# Redesigning a nanobody against a DUF35 domain protein

Our target is a DUF35 domain-containing protein from Leptolyngbya sp. FACHB-36.

Target sequence: MTEICPPSSFPNHRYDFGDSVVAVPISEGGTVEAIWHHDDHWRYHLRGLKQCSACWWCEDQLKPACPRCFAPWNSIAPCGSCGLSPDDLP

Starting nanobody, numbered sequentially along the chain: QVQLQESGGGLVQAGGSLRLSCAASGTTSDIEYEGWYRQAPGKERELVAGIFSDGGTIYADSVKSRFTISRDNAKNTVYLQMNSLKPEDTAVYYCAAHYKDKFLTEYWGQGTQVTVSS

The two are predicted to dock like this:
């Protein structure tokens, strides 16, 4: 999988520092620890990955994740994997 | 392919300074990012500082204002200037590189030991 990140259509980055995300291509969750803008796209560095820990990710390679279990999660309903409720977030 | 070789580690007293070097060889024109990472015994490897092909830099909060990352493009070498060193900076320091157009492609040096005595 050797793809160039597509240009972002957003004026601002989609994910912020501290967000929990899944790096979809490797099916691993991590926490956003650095954000970089280059060539009209946003890239993200994640803490907690086992694979590719020095890699930078495009926005389209990431999905929101549960901060407790890193399953895909949009924070609207309780997490389908671990049951974390949005009402229990700090 | 890229090979990375760290140097400049050693033993230093608290408050002292060291400069680490990461010399890159091979197909270095494809490097988009180079970073310094460190790992103390029993701890996870953590990002210390990074530098991008466009000159942008990032730093971990624990080293901001004390450490400076820089690049000499003529020598294909990235430096980490470490000032005001503390015993908690003791770790093996690793250089890593990530290619612009290659997903999952990263290269690592073999590491250099930094020991800060109190």
């Amino acid at each position: 999988m050797t793809e160039i990140c597509p240009p972002s259509s957003f004026p601002n980055h989609r994910y912020d520092f501290g967000d929990s995300v899944v790096a979809v291509p490797i099916s691993e969750g991590g926490t956003v620890e650095a954000i970089w803008h280059h060539d009209d796209h946003w890239r993200y560095h994640l803490r907690g990955l086992k694979q590719c820990s020095a890699c930078w990710w495009c926005e389209d390679q990431l999905k929101p994740a549960c901060p407790r279990c890193f399953a895909p999660w949009n924070s609207i309903a309780p997490c389908g994997s671990c049951g974390l409720s949005p009402d229990d977030l700090p | 392919q890229v090979q990375l070789q760290e140097s400049g580690g050693g033993l230093v007293q608290a408050g002292g300074s060291l400069r680490l070097s990461c010399a890159a060889s091979g197909t270095t024109s494809d490097i988009e990012y180079e970073g310094w990472y460190r790992q103390a015994p029993g701890k996870e490897r953590e990002l210390v500082a990074g530098i991008f092909s466009d000159g942008g830099t990032i730093y971990a909060d624990s080293v901001k204002s004390r450490f400076t990352i820089s690049r000499d493009n003529a020598k294909n070498t990235v430096y980490l200037q470490m000032n005001s060193l503390k015993p908690e900076d003791t770790a093996v320091y690793y250089c890593a590189a990530h290619y612009k157009d290659k997903f999952l492609t990263e290269y690592w040096g073999q590491g250099t030991q930094v020991t800060v005595s109190s």

Nobody has measured binding here; every structure and outcome we discuss is a computed prediction.

## Round 1: Y33L and D101T

We begin with Y33L and D101T, and the predicted effect on binding is strongly unfavorable. In the starting nanobody, Tyr33 in CDR1 rests against the target's Trp56, and Asp101 in CDR3 against its Ile4. The variant has no reliable placement on the target. Losing an aromatic partner for Trp56 might matter, but so might losing the acid. The start remains our working design.

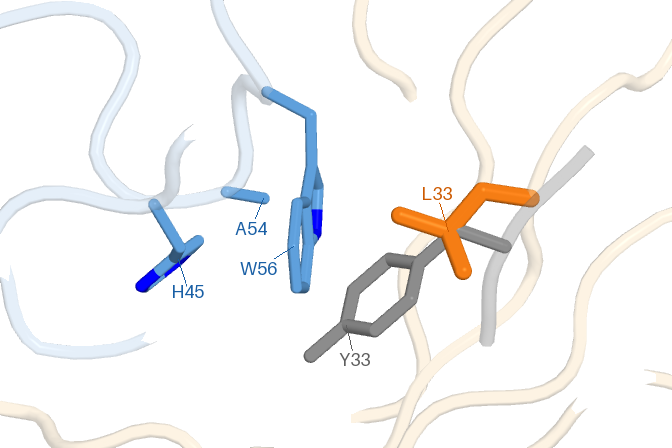
Y33L near the target's His45, Ala54 and Trp56, with the old side chain gray, the new one orange and target residues blue. Throughout, dashed lines are the polar contacts of just the one model drawn; the description keeps to bonds found in a majority of the models.

## Round 2: Y33I and D54E

With Y33I and D54E, the variant is predicted to bind about as strongly as the working design. Ile33 still meets the target's Trp56, so that contact can be made without a ring. In CDR2, Asp54 touches the target's Trp36 and hydrogen-bonds to its His38; the longer glutamate only leans on His38. New contacts elsewhere, including a salt bridge from the binder's Glu46 to the target's Arg47, may offset the loss. We keep neither replacement.

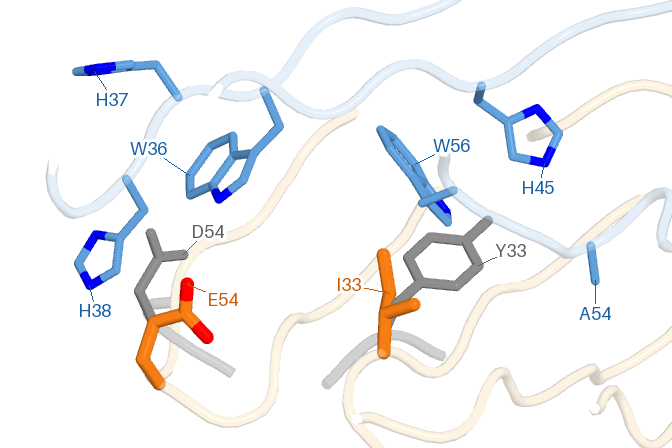
D54E and Y33I with the target's Trp36, His38, His45 and Trp56.

## Round 3: E32Y and S53L

Here's the takeaway for E32Y and S53L: predicted binding holds roughly steady. Glu32 in CDR1 lies against the target's Trp36 and forms a salt bridge with its Arg43. Tyrosine touches both, trading the charge pair for a hydrogen bond, apparently an even exchange. In CDR2, Ser53 only grazes the target's His38, and leucine finds no lasting partner. The working design stays.

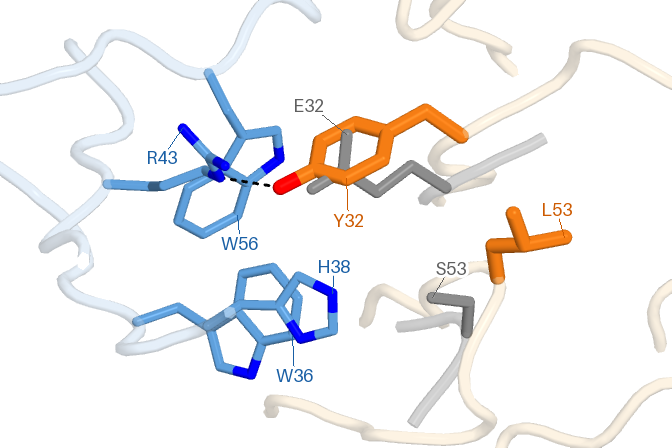
E32Y and S53L with the target's Trp36, His38, Arg43 and Trp56.

## Round 4: Y33W and I58V

Now, when it comes to Y33W and I58V, modelled binding gets better. Both positions, 33 in CDR1 and 58 in CDR2, contact the target's Trp56 before and after. Tryptophan offers a broader ring, while valine trims one carbon. Elsewhere, the binder's Arg45 gains a hydrogen bond to the target's Ser53, and its Glu106 settles against the target's Ala54. A closer fit is plausible, though we can't divide the credit. Both replacements enter the working design.

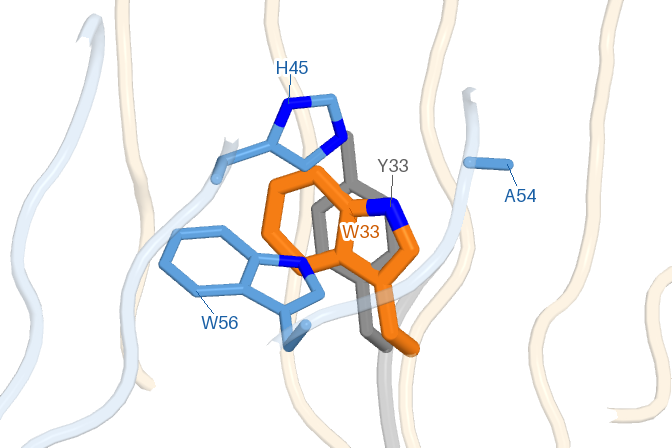
Y33W beside the target's His45, Ala54 and Trp56.

## Round 5: F52M and T105S

The computed binding call for F52M and T105S is a gain. Met52 in CDR2 touches the target's Trp36 and Trp56, just as phenylalanine does. In CDR3, Ser105 brushes the target's Cys52 and Cys55, where threonine has no stable contact.

Perhaps flexible methionine lets its neighbors settle: the binder's Trp33 now reaches the target's His45, and its Leu47 the target's Glu33. Meanwhile, our Val58 loses the target's Trp56, and our Glu106 loses its packing against the target's Ala54. We carry both replacements forward.

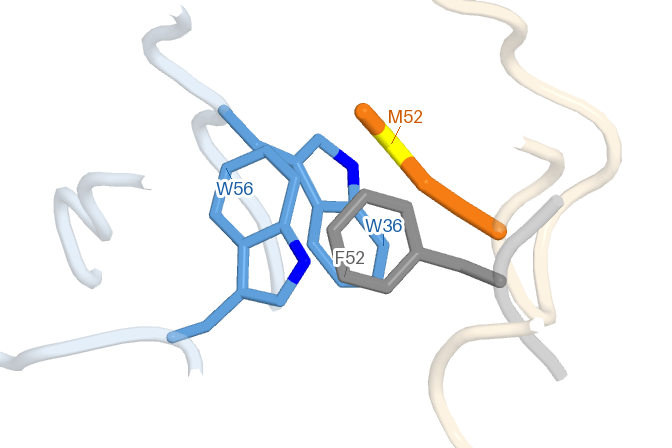
F52M with the target's Trp36 and Trp56.

## Round 6: L104F and E106R

Together, L104F and E106R are predicted to make the nanobody bind far worse. Look at what these CDR3 residues do in the working design. Leu104 nestles against the target's Ile26, Cys52 and Trp57, while Glu106 hydrogen-bonds to the target's backbone at Cys52, Ser53 and Ala54. A carboxylate can accept bonds from backbone NH groups; arginine's side chain is a donor. That mismatch is a likely cause, although the variant yields no trustworthy structure to check. We drop both.

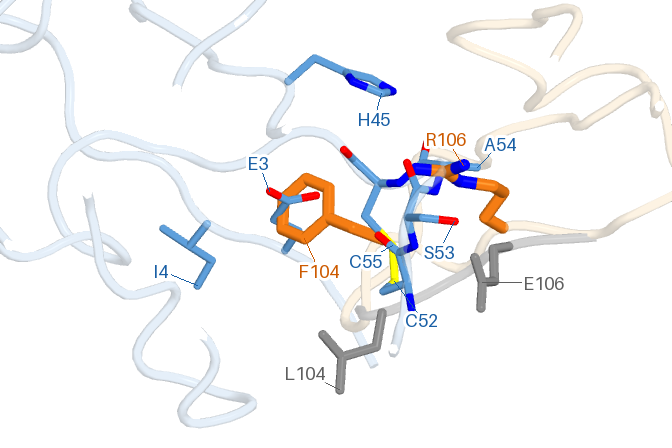
L104F and E106R laid onto the earlier design's pose, near the target's Cys52, Ser53, Ala54 and Cys55.

## Round 7: H98M and L104F

For H98M with L104F, the predicted effect is unfavorable. Met98 in CDR3 keeps histidine's contacts with the target's Cys55 and Trp56, but lacks its polar ring. Phe104 keeps the target's Ile26 and Cys52 and loses Trp57, suggesting a poorer fit than leucine. Notice that this complex still takes shape with Phe104, which points toward E106R in the previous round's larger loss. The working design is unchanged.

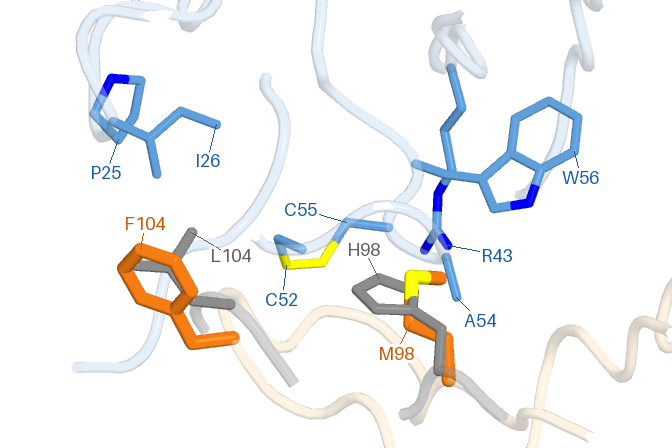
L104F and H98M with the target's Ile26, Cys52, Cys55 and Trp56.

## Round 8: W33V, D54L and S105F

Next come W33V, D54L and S105F, and this variant is expected to bind much less strongly than the working design. Valine removes the ring that spans the target's His45 and Trp56. Leucine can't supply the hydrogen bond Asp54 now makes to the target's Trp36, and phenylalanine adds bulk where Ser105 skims the target's cysteines. With no dependable pose, we can't separate these possibilities, and we keep none of the three.

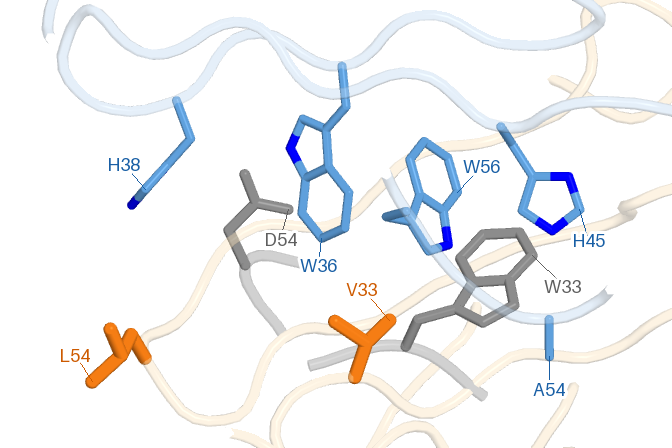
W33V and D54L near the target's Trp36, His38, His45 and Trp56.

## Round 9: W33Y, M52F and H98K

The takeaway for W33Y, M52F and H98K is that predicted binding deteriorates. Tyr33 keeps the target's Trp56 but loses His45. Lys98 keeps the target's Cys55 but loses Trp56. Phe52 retains both target tryptophans and adds Met1.

The whole nanobody shifts, gaining framework contacts with the target's Arg47 while the binder's Glu32 and Asp54 let go of the target's Trp36. Those gains seem a poor substitute for the hold on the aromatic residues. We stay with the working design.

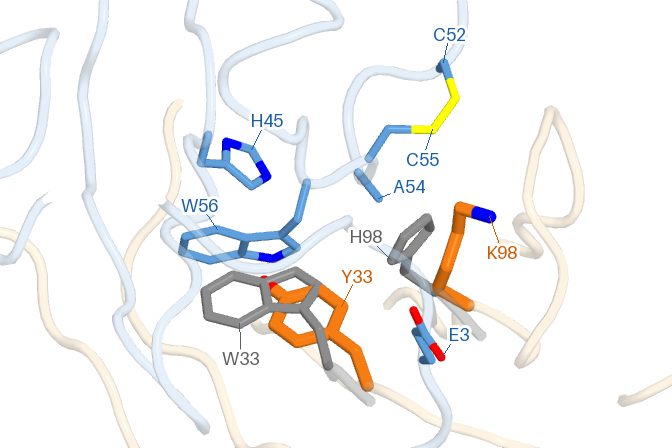
H98K and W33Y with the target's His45, Cys55 and Trp56.

## Round 10: L104P and E106Y

As for L104P and E106Y, modelled binding gets much worse. Proline constrains the CDR3 backbone and shortens the side chain that reaches the target's Ile26, Cys52 and Trp57. Tyrosine replaces the carboxylate that grips the target's backbone from Cys52 to Ala54. Either could unseat the loop, and no convincing complex emerges. Both are set aside.

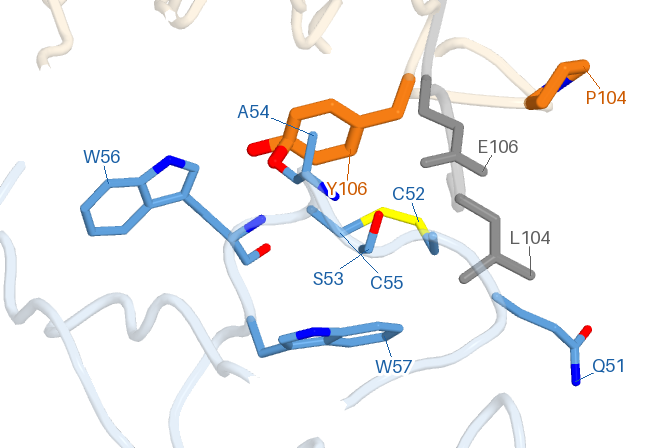
E106Y and L104P near the target's stretch from Gln51 to Trp57.

## Round 11: E32D, D54A and K100F

For E32D, D54A and K100F, the computed call is a gain in binding. The shorter Asp32 gives up the target's Trp36 and the salt bridge with its Arg43. The binder's new Ala54 only grazes the target's Trp36 and His38, without aspartate's hydrogen bond. In CDR3, position 100 trades lysine's salt bridge with the target's Asp39 for phenylalanine's packing against Trp36, Arg43 and Trp56.

So we surrender two salt bridges and still come out ahead, even as our Glu106 loses one backbone hydrogen bond. A ring suits tryptophans and the flat face of arginine, and shrinking residue 32 may make room for it. Our Val58 also regains the target's Trp56. No variant isolates these effects, and all three replacements join the working design.

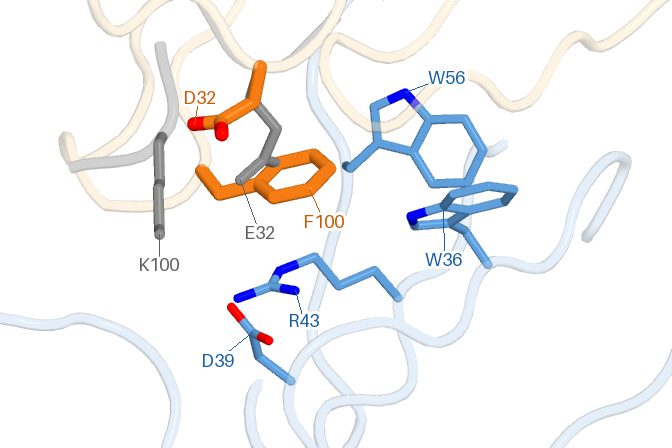
K100F and E32D with the target's Trp36, Asp39, Arg43 and Trp56.

## Round 12: H98M and D101N

H98M and D101N make the nanobody bind far worse in the prediction. His98 now lies along the target's Ala54, Cys55 and Trp56 and hydrogen-bonds to the Trp56 backbone, a bond methionine's side chain is ill suited to replace. Asp101 hardly touches the target's Ile4, so contacts say little about its role. The variant can't be placed with confidence, and we discard it.

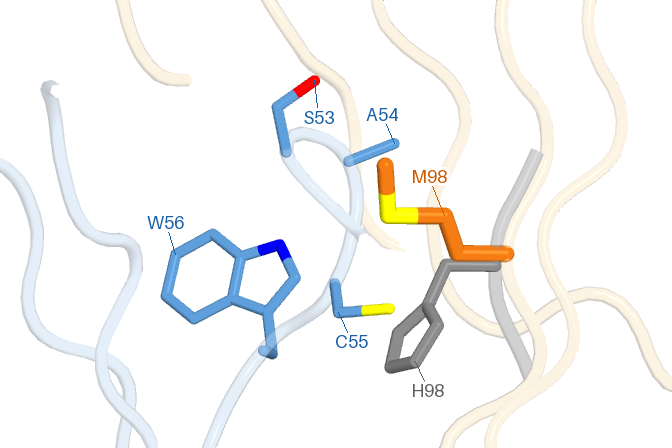
H98M laid onto the earlier design's pose, beside the target's Ala54, Cys55 and Trp56.

## Round 13: W33Y and K102E

Pair W33Y with K102E, and the predicted effect is sharply unfavorable. Tyrosine shrinks the ring facing the target's His45 and Trp56, yet earlier Tyr33 designs do form a complex, while this one finds no settled position. Lys102 in CDR3 has no regular target partner, so the contacts don't explain a loss this large. Charge reversal may contribute. Neither replacement stays.

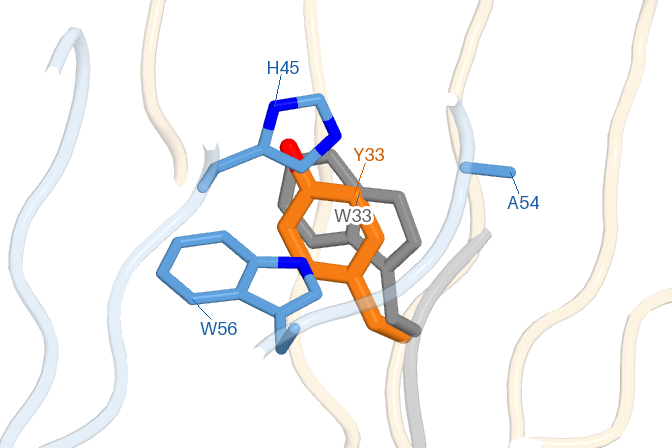
W33Y laid onto the earlier design's pose, near the target's His45, Ala54 and Trp56.

## Round 14: M52F and F103L

The variant with M52F and F103L is expected to bind about as well as the working design. Phe52 meets the target's Trp36 and Trp56 as methionine does, which cautions us against crediting methionine alone in round 5. In CDR3, Leu103 keeps the target's Ile4 and Pro25 and loses Met1. Both sites seem to accept more than one hydrophobic shape. The working design stands.

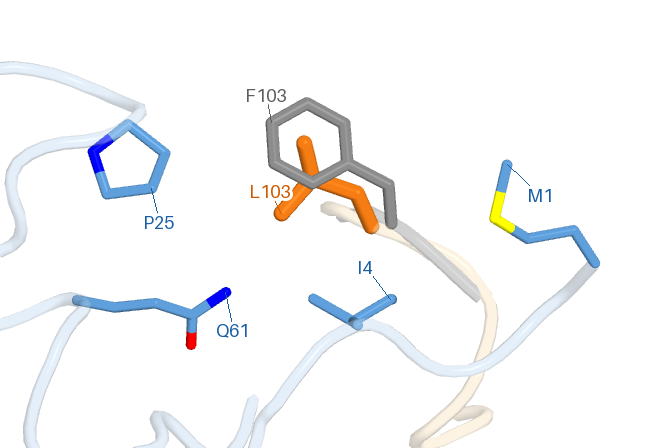
F103L with the target's Met1, Ile4, Pro25 and Gln61.

## Round 15: W33Q and K102F

Here's where W33Q and K102F leave us: predicted binding deteriorates badly. Glutamine puts a polar amide where tryptophan covers the target's His45 and Trp56, probably sacrificing packing. Phe102 replaces a lysine with no consistent target contact, and without a credible pose its share is unknown. We keep Trp33 and Lys102.

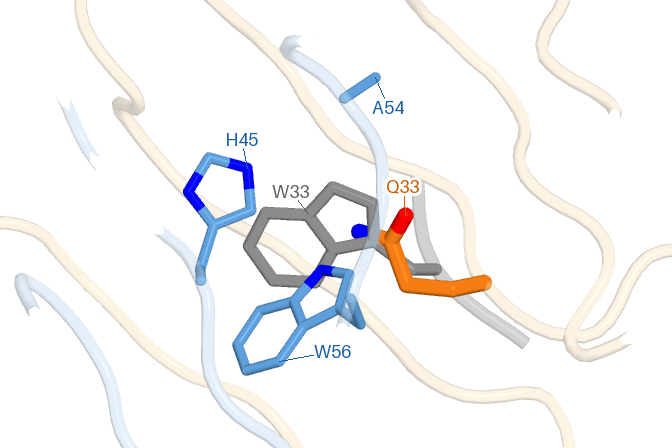
W33Q near the target's His45, Ala54 and Trp56.

## Round 16: S105D and E106L

When it comes to S105D and E106L, computed binding gets far worse. Leucine's side chain can't make Glu106's hydrogen bonds to the target's backbone at Cys52 and Ser53. Aspartate puts an acid next door, where Ser105 lightly touches the target's cysteines, but apparently can't stand in. No reliable binding arrangement appears, and we leave both behind.

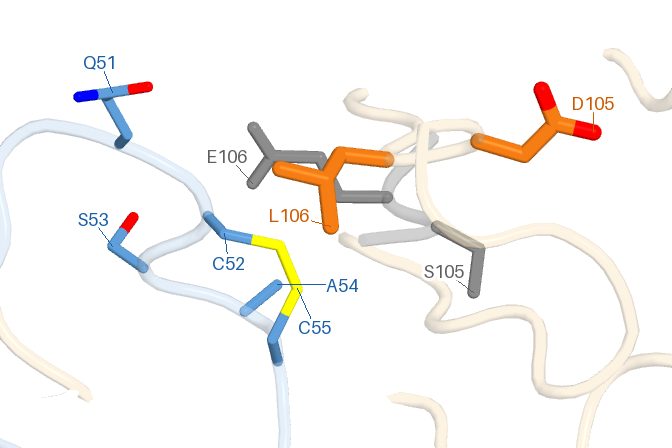
E106L and S105D laid onto the earlier design's pose, near the target's Cys52, Ser53 and Cys55.

## Round 17: W33D and F103G

The predicted binding call for W33D and F103G is a heavy loss. Aspartate brings a small, charged group to the target's His45 and Trp56. Glycine removes the side chain that covers the target's Met1, Ile4 and Pro25. Stripping two packing surfaces at once plausibly explains why the model can't settle on a complex. Neither replacement is retained.

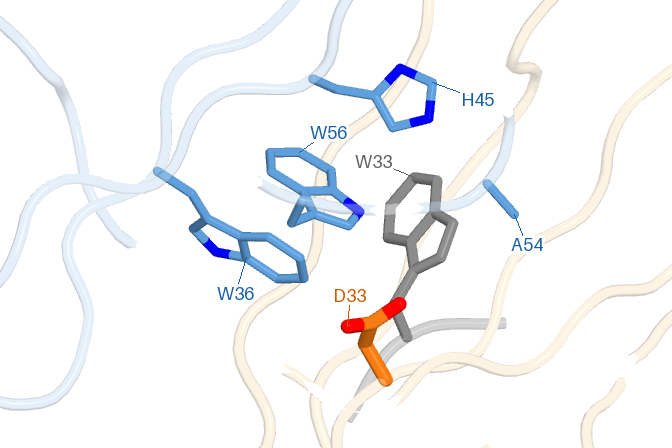
W33D near the target's Trp36, His45, Ala54 and Trp56.

## What this target wants from a binder

The best design is the one from round 11, carrying E32D, Y33W, F52M, D54A, I58V, K100F and T105S. It is predicted to bind far better than the start, with moderate confidence in the modelled interface.

Final sequence: QVQLQESGGGLVQAGGSLRLSCAASGTTSDIDWEGWYRQAPGKERELVAGIMSAGGTVYADSVKSRFTISRDNAKNTVYLQMNSLKPEDTAVYYCAAHYFDKFLSEYWGQGTQVTVSS

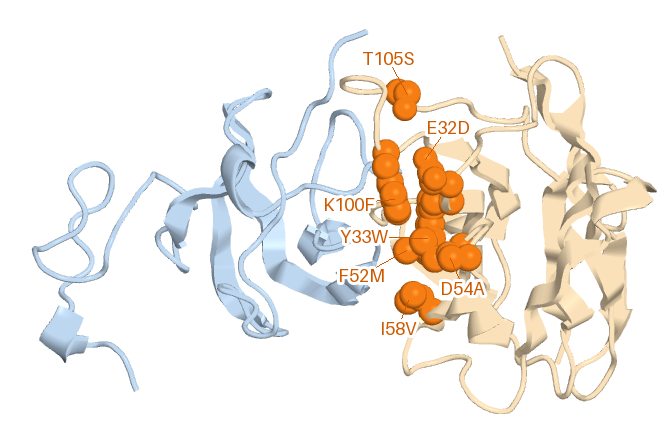
The whole final complex, with the target pale blue, the binder pale orange and side chains that differ from the start as orange spheres.

The predictions favor hydrophobic coverage of the target's Trp36 and Trp56. On the binder, that means tryptophan at 33, methionine or phenylalanine at 52, valine at 58 and phenylalanine at 100. In CDR3, they favor phenylalanine or leucine at 103, against the target's Ile4 and Pro25, and leucine at 104, against its Ile26, Cys52 and Trp57. The unaltered framework residues Tyr37, Leu47 and Trp108 add contacts around the target's His45 and Ala54.

They also favor two polar anchors on the target's backbone, the binder's His98 and Glu106; every variant that replaces either fares worse. By contrast, the salt bridges from positions 32 and 100 appear dispensable.

Since replacements always come in groups, the warnings are inferences. The predictions argue against small or polar residues at 33, glycine at 103, and phenylalanine or proline at 104. They also suggest caution with the binder's Asp101 and Lys102, which make little contact, yet are changed only in variants that fare far worse.